The target is a winged helix-turn-helix transcriptional regulator from Erythrobacteraceae, or possibly one domain of it. The binding site is largely helical, a mix of hydrophobic, polar and charged side chains with a few loop residues.

Target sequence: MEKMDVVAKLSALAQPTRLEIFLAIASAPNGITSTDVAEQTDTMPNNASVHLSILRNAGLVRSSKSGRSVTYRAELDALRSLSDFLRSAPD

Starting minibinder, 93 residues: SESEEERRADEIIARIAELIKSGKATPEELMRLFAELMEASPDFQREARRAARRLAELLGAGPEEEEKLLRLAKAILGPGRAEEYLRRLEEAQ

Predicted starting complex, target first:
Amino acid sequence: MEKMDVVAKLSALAQPTRLEIFLAIASAPNGITSTDVAEQTDTMPNNASVHLSILRNAGLVRSSKSGRSVTYRAELDALRSLSDFLRSAPD
Amino acid sequence: SESEEERRADEIIARIAELIKSGKATPEELMRLFAELMEASPDFQREARRAARRLAELLGAGPEEEEKLLRLAKAILGPGRAEEYLRRLEEAQ
């Protein structure tokens, strides 16, 4: 992954509420609905929808429909790229 | 002497191996046990804290965000560590 792609993803995570939303998604092994994410993060539904769109556009989450609900999951390829980036920097 | 953290990690690894061998594990139970294992792993905790400091620099975050950045670091690093543990457990079979 280019450094610019990693920076774009990290920039999407720089907003505190959006970071909490991403963390709730990343902690749900079977995915989580937009309603449950809003509830778990104490975020108004319309605000959560905006944050989810930003996360999806940054490639950090993906959505899928199952019946009448939309389920969000973390993009494992994005997590792997971020992991590789963080491990490549010496401490 | 053996550290308490290492002894707990060994116990959790044995529990995971039993559940996998028995065929009774659910994805949710395995995820919970891997999370406990990573919390009990000093090497993982050091790596996560290092990554969290790197994230703080990159995001310009202050100390008030430290707990969230540690959680983010663990979310980023955790899946690869869990895959590594699973591979080692399968090789031990």
């Amino acid at each position: 992954m280019e450094k610019m792609d990693v920076v774009a993803k990290l920039s999407a995570l720089a907003q505190p509420t959006r970071l909490e939303i991403f963390l709730a998604i990343a902690s749900a092994p079977n995915g989580i609905t937009s309603t449950d994410v809003a509830e778990q993060t104490d975020t108004m539904p319309n605000n959560a929808s905006v944050h989810l769109s930003i996360l999806r556009n940054a490639g950090l989450v993906r959505s899928s429909k199952s019946g009448r609900s939309v389920t969000y999951r973390a993009e494992l390829d994005a997590l792997r790229s971020l992991s590789d980036f963080l491990r490549s920097a010496p401490d | 002497s053996e550290s308490e953290e290492e002894r707990r990690a060994d116990e959790i690894i044995a529990r995971i191996a039993e559940l996998i061998k028995s065929g009774k594990a659910t994805p949710e139970e395995l995820m919970r046990l891997f999370a406990e294992l990573m919390e009990a792993s000093p090497d993982f905790q050091r790596e996560a804290r290092r990554a969290a400091r790197r994230l703080a620099e990159l995001l310009g975050a202050g100390p008030e965000e430290e707990e969230k950045l540690l959680r983010l670091a663990k979310a980023i690093l955790g899946p690869g560590r869990a895959e590594e543990y699973l591979r080692r457990l399968e090789e031990a079979q």

Every structure and binding outcome here is computed, and none has been measured. Each trial mutates the template, meaning the best design so far, and is compared with it. Target residues are identified as such, and all others belong to the binder.

## Trial 1: Glu47 to Ser, Arg53 to Gly

Mutating Glu47 to Ser and Arg53 to Gly is predicted to hurt binding badly. Both lie in helix 3, where Glu47 forms a salt bridge with target Arg87 and Arg53 has no lasting partner. The variant cannot be placed reliably on the target. The lost charge pair or a helix loosened by glycine could be responsible. The starting design remains the template.

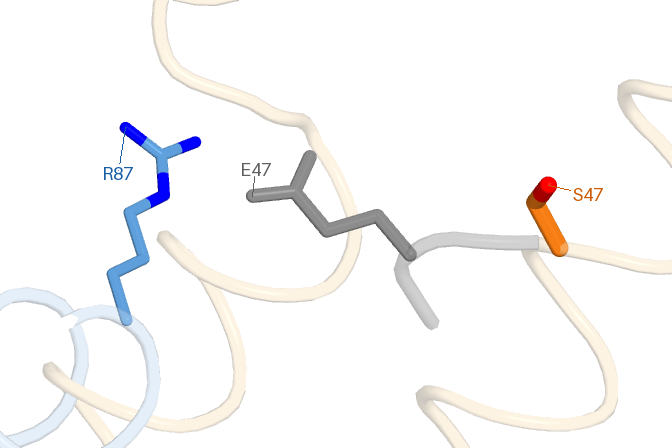
Glu47 to Ser, overlaid on the template's pose, with the old side chain gray, the new one orange and target Arg87 blue. Dashes in these pictures mark polar contacts in a single prediction; the text goes by what most predictions agree on, which may be fewer bonds.

## Trial 2: Arg54 to Lys, Leu77 to Ile

If the binder acquires Arg54 to Lys and Leu77 to Ile, the modelled complex is far less stable. Arg54 lies against target Phe85, Leu86 and Ala89, whereas lysine packs only against Leu86 and hydrogen-bonds to the Ala89 backbone. In helix 4, Leu77 rests on target Ser83 and Arg87, which isoleucine only grazes. Thinner packing at either position may explain the loss, and neither mutation is kept.

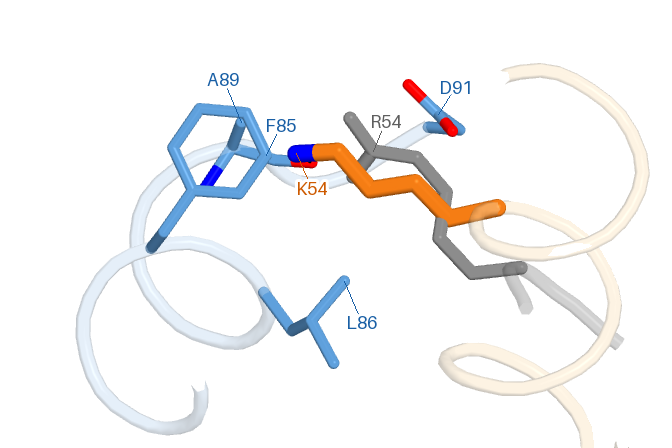
Arg54 to Lys, with target Phe85, Leu86, Ala89 and Asp91.

## Trial 3: Arg71 to Phe, Ile76 to Tyr

With Arg71 to Phe and Ile76 to Tyr, the binder is expected to bind much less tightly. From helix 4, Arg71 forms a salt bridge with target Glu20 and touches target Leu23, while Ile76 nestles against target Leu82, Ser83 and Leu86. No dependable complex emerges, perhaps because phenylalanine removes the charge or tyrosine crowds its neighbours. Both are discarded.

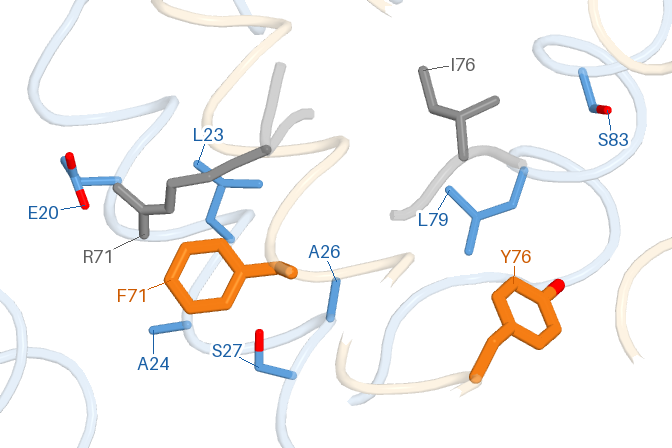
Arg71 to Phe and Ile76 to Tyr, overlaid on the template's pose, near target Glu20, Leu23, Leu79 and Ser83.

## Trial 4: Arg71 to Tyr

In short, the prediction for Arg71 to Tyr is far worse binding. This single mutation is enough to leave the binder's placement uncertain, and it is dropped. Tyrosine cannot form a salt bridge with target Glu20, which suggests that arginine's charge matters here.

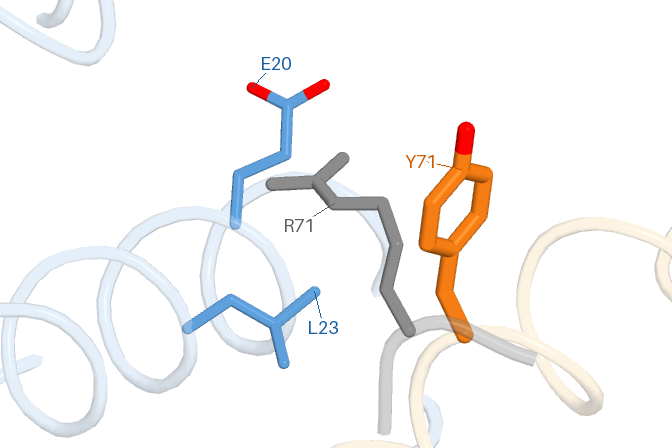
Arg71 to Tyr, with target Glu20 and Leu23.

## Trial 5: Glu28 to Asp, Arg50 to Tyr

For Glu28 to Asp with Arg50 to Tyr, the computed change in binding is a large decrease. Position 28, in helix 2, only brushes target Asn30 with either acid, and position 50, in helix 3, has no steady contact before or after. The contacts do not explain this result, and the template stands.

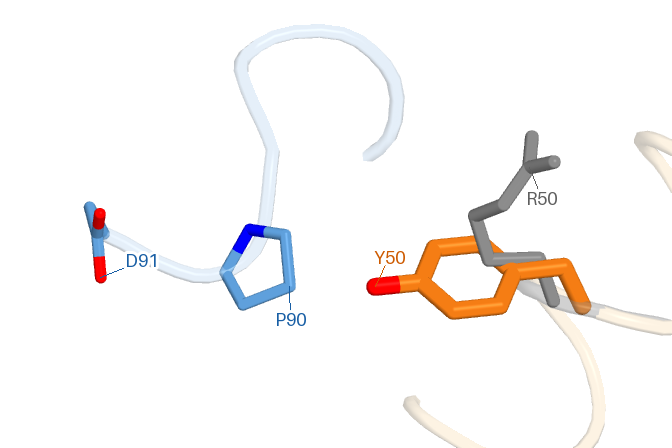
Arg50 to Tyr, with target Pro90 and Asp91.

## Trial 6: Glu28 to Phe

Glu28 to Phe yields a binder predicted to grip the target less firmly than the template does. The ring skims target Asn30, as glutamate does, and elsewhere Arg54 loses its packing against target Leu86. A large hydrophobic side chain probably gains little where it finds so little to cover. It is not kept.

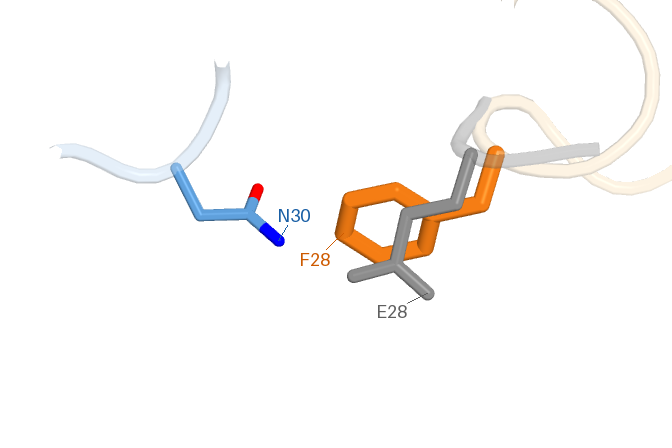
Glu28 to Phe near target Asn30, with the old binder overlaid on the new pose.

## Trial 7: Arg54 to Phe, Lys68 to Asn

Together, Arg54 to Phe and Lys68 to Asn seem neutral for predicted binding. Phe54 retains arginine's packing partners and adds target Pro90. In helix 4, Lys68 touches target Leu19 and forms a salt bridge with target Glu20; Asn68 instead hydrogen-bonds to the backbone of target Ala14 and meets target Pro16. Other packing comes and goes, so gains may offset losses. The template is unchanged.

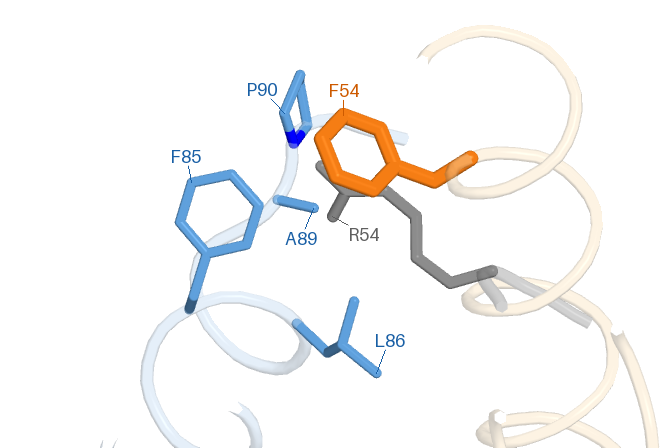
Arg54 to Phe, with target Phe85, Leu86, Ala89 and Pro90.

## Trial 8: Glu47 to Asn, Arg71 to Tyr

Given Glu47 to Asn and Arg71 to Tyr, the complex is predicted to be much less stable. The charges that pair with target Arg87 and Glu20 are both gone, and no trustworthy arrangement results. Since Tyr71 alone causes a large loss, this says little about Asn47. Neither is carried forward.

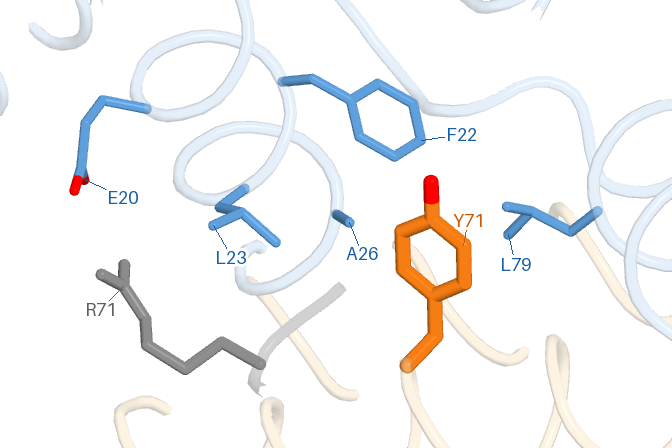
Arg71 to Tyr, overlaid on the template's pose, near target Glu20, Phe22 and Leu23.

## Trial 9: Leu55 to Thr

With Leu55 to Thr, the binder is expected to hold on far less tightly. Leu55, in helix 3, sits against target Leu86, while the variant has no well-defined position on the target. Threonine is shorter, more polar and less suited to helices, so it plausibly weakens this hydrophobic contact. Leucine stays.

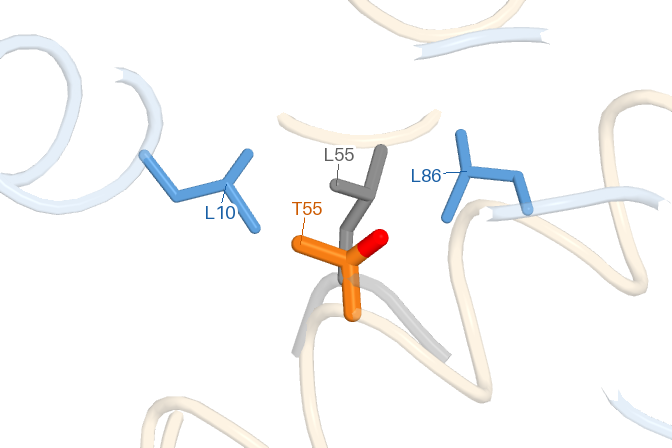
Leu55 to Thr, overlaid on the template's pose, with target Leu10 and Leu86.

## Trial 10: Lys68 to Gln, Pro79 to Phe

The forecast for Lys68 to Gln with Pro79 to Phe is better binding. Gln68 trades the salt bridge with target Glu20 for a hydrogen bond to the backbone of target Ala14, and packs against target Ala14 and Pro16. Further along helix 4, Pro79 hardly reaches target Leu79, but phenylalanine covers target Leu76, Leu79 and Arg80.

The binder also shifts. Leu55, Leu59 and Leu77 gain contacts with target Leu10, Ser11 and Leu86, respectively, while Glu47 loses its salt bridge and Arg54 and Arg71 lose some packing. Added hydrophobic burial may outweigh those losses, though neither mutation can be credited alone. Both enter the template.

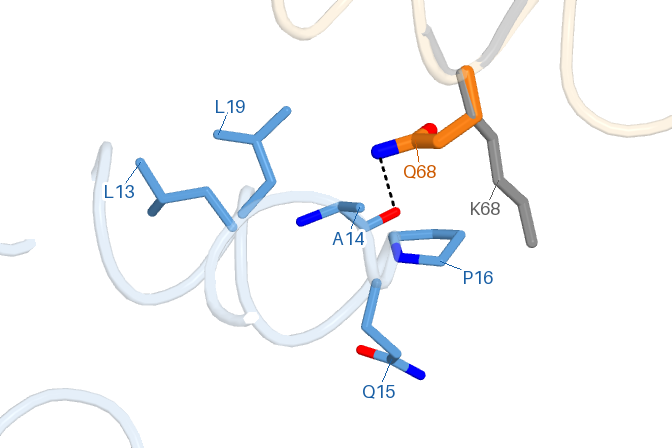
Lys68 to Gln near target Ala14, Pro16 and Leu19, with the old binder overlaid on the new pose.

## Trial 11: Lys21 to Arg

For Lys21 to Arg, there is essentially no change in computed binding. This helix 1 position keeps its charge and has no consistent contact with the target in either form. The template retains lysine.

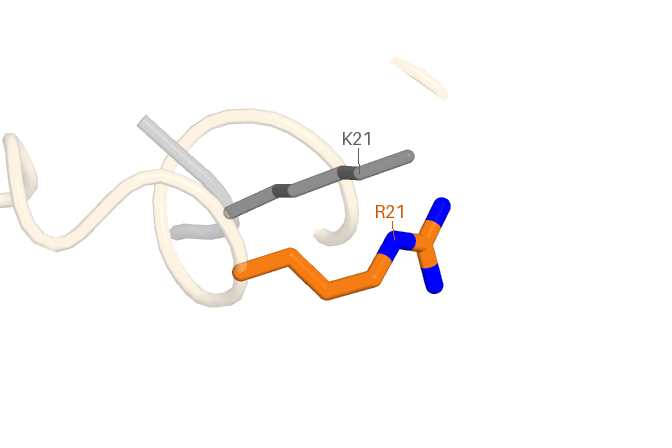
Lys21 to Arg, with no target residue close enough to draw.

## Trial 12: Phe79 to Ser

Phe79 to Ser yields a binder with a much weaker predicted grip. Serine is too small to replace the ring against target Leu76, Leu79 and Arg80, and the variant's placement becomes unreliable. The current template appears to depend on that packing, and Phe79 stays.

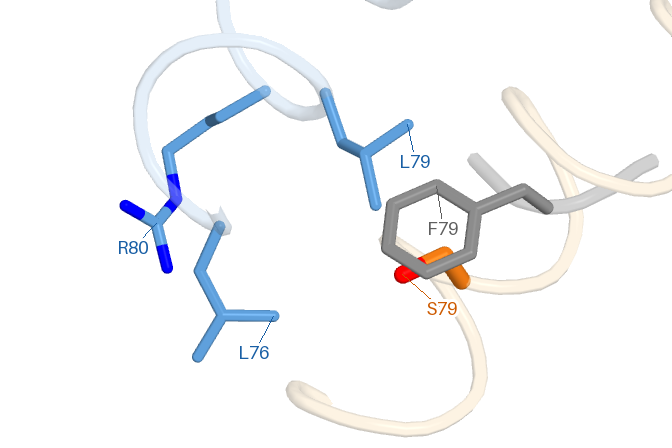
Phe79 to Ser, with target Leu76, Leu79 and Arg80.

## Trial 13: Leu72 to Phe, Ile76 to Thr

Leu72 to Phe with Ile76 to Thr appears to hurt modelled binding severely. In helix 4, Leu72 fits against target Leu13, Ala14 and Leu19, and Ile76 against target Leu82, Ser83 and Leu86. The variant gives no convincing complex. Excess bulk at 72 or lost hydrophobic surface at 76 could be the cause, and both mutations are dropped.

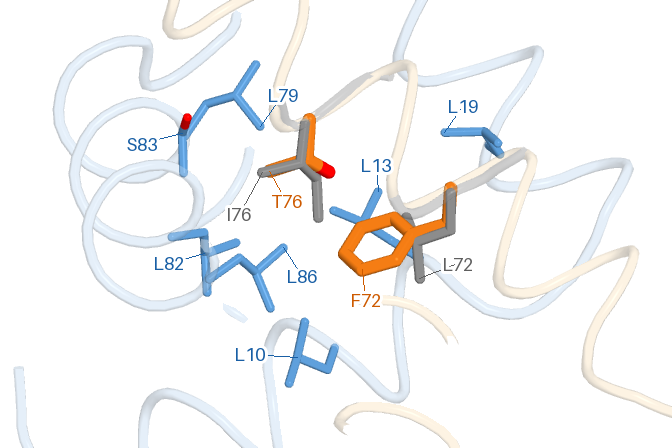
Leu72 to Phe and Ile76 to Thr, near target Leu13, Leu19, Leu82 and Leu86.

## Trial 14: Leu72 to Ser

If the binder takes Leu72 to Ser, the computed complex is far less stable. Serine touches target Leu13 and hydrogen-bonds to its backbone, but gives up target Ala14 and Leu19. The new bond and some added packing elsewhere apparently cannot replace leucine's hydrophobic bulk. Leu72 is retained.

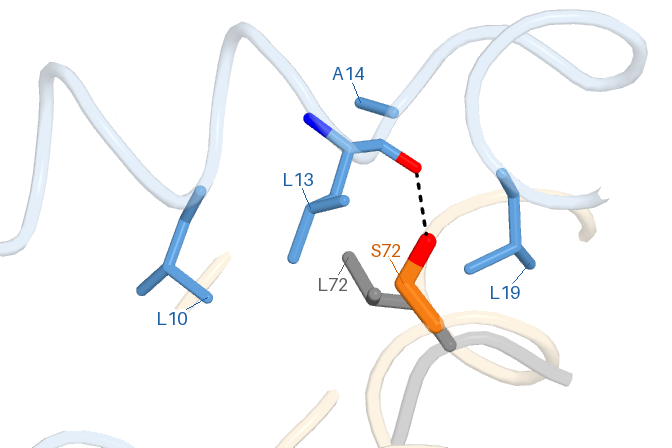
Leu72 to Ser, with target Leu10, Leu13, Ala14 and Leu19.

## Trial 15: Ala51 to Met

With Ala51 to Met, the binder is expected to bind about as tightly. Either side chain meets target Leu86 from helix 3. Pro27 and Met31 gain packing around target Leu23, while Met31, Leu72 and Ile76 lose other contacts. The extra size seems tolerated without net benefit, and alanine stays.

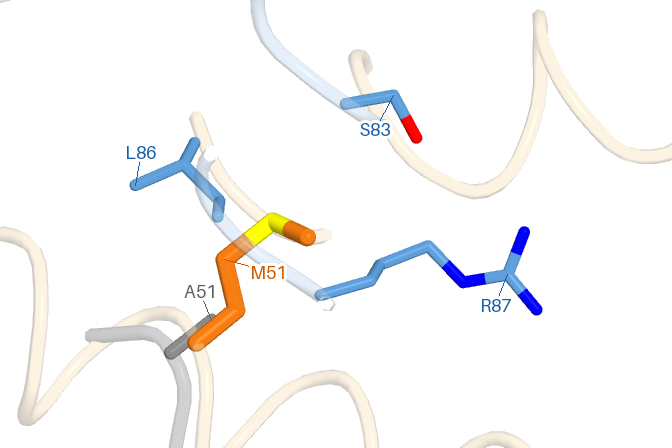
Ala51 to Met, with target Ser83, Leu86 and Arg87.

## Trial 16: Glu47 to Arg

Briefly, Glu47 to Arg leaves predicted binding about the same. In this template, Glu47 only skims target Arg87, and so does arginine. The salt bridge is already absent, which may be why reversing the charge costs so little. The mutation is not adopted.

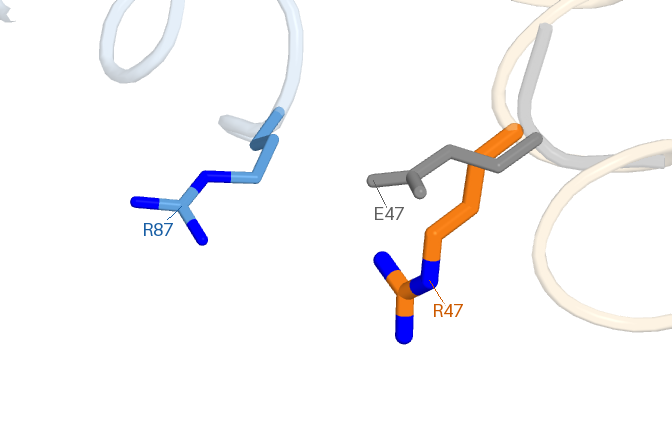
Glu47 to Arg, with target Arg87.

## Trial 17: Gly80 to Gln

For Gly80 to Gln, the computed change in binding is a large increase. Glycine scarcely reaches target Ser83, whereas glutamine lies against target Arg80 and Ser83. It probably fills a gap beside these polar residues and may also steady helix 4.

Elsewhere, Ile20 meets target Ser27, Pro27 meets target Glu20, and the Ala25 backbone hydrogen-bonds to target Gln40, although Met31, Leu77 and Phe79 shed some packing. Gln80 joins the template.

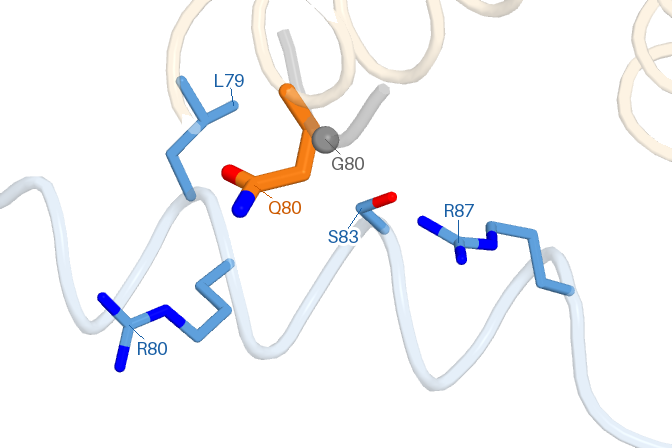
Gly80 to Gln, with target Leu79, Arg80, Ser83 and Arg87.

## Trial 18: Glu83 to Ala, Arg87 to Ile

Mutating binder Glu83 to Ala and Arg87 to Ile yields a design predicted to grip about as firmly. In helix 4, Glu83 grazes target Leu76, and binder Arg87 sits near the like-charged target Arg80. Neither replacement keeps a steady contact. Any relief of repulsion may be offset by contacts lost at Ile20, Ala25 and Phe79. The template stands.

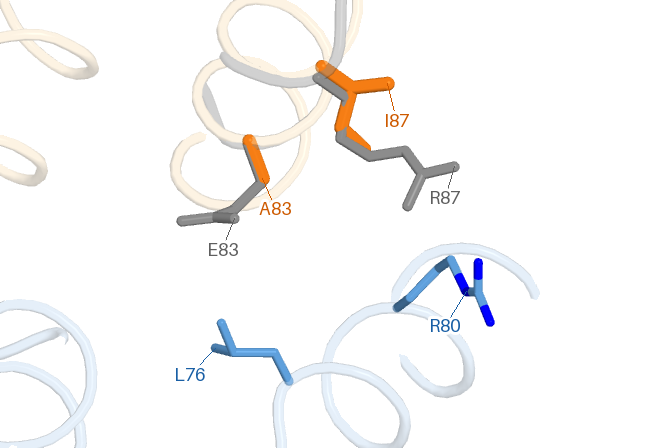
Binder Glu83 to Ala and Arg87 to Ile, with target Leu76 and Arg80.

## Trial 19: Ile20 to Asn

Ile20 to Asn is predicted to hurt binding greatly. Isoleucine in helix 1 leans on target Ser27, but asparagine finds no stable partner. The Ala25 hydrogen bond and Pro27's packing against target Glu20 and Leu23 also disappear, despite gains elsewhere. Isoleucine may help seat this part of the binder, and it is kept.

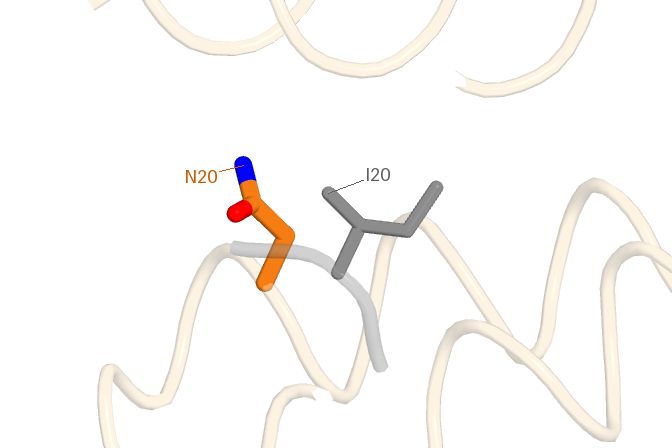
Ile20 to Asn, with the old binder overlaid on the new pose and no target residue close enough to draw.

## What this target wants

The best design comes from trial 17 and carries Lys68 to Gln, Pro79 to Phe and Gly80 to Gln. It is predicted to bind far better than the starting design, through a confidently modelled interface.

Final sequence: SESEEERRADEIIARIAELIKSGKATPEELMRLFAELMEASPDFQREARRAARRLAELLGAGPEEEEQLLRLAKAILGFQRAEEYLRRLEEAQ

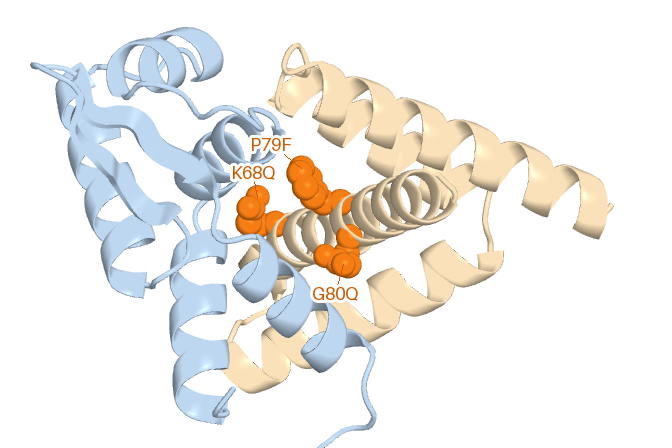
The final complex, with the target pale blue, the binder pale orange and side chains that differ from the start as orange spheres.

The predictions favor a hydrophobic face on helices 3 and 4. Leu55 covers target Leu10 and Leu86, Leu72 meets target Leu13, Ala14 and Leu19, and the large ring of Phe79 ends up against target Leu23, Ala26 and Leu79. Ile76 and Leu77 extend this face, though neither is tested alone, and Ile20 adds nonpolar support from helix 1.

Around that face, the predictions favor polar side chains that reach the target: glutamine at 80 and, less certainly, glutamine at 68, bonded to the backbone of target Ala14. Arginine is the safer choice at 71, although its early salt bridge is absent from the final interface. Glu47 pairs with target Arg87 again in the final model, but that contact varies between templates.

The predictions argue against small or polar replacements at 20, 55, 72 and 79, and against aromatic rings at 71 or phenylalanine at 28. They also suggest that a new hydrogen bond is poor compensation for lost packing against the target's leucines.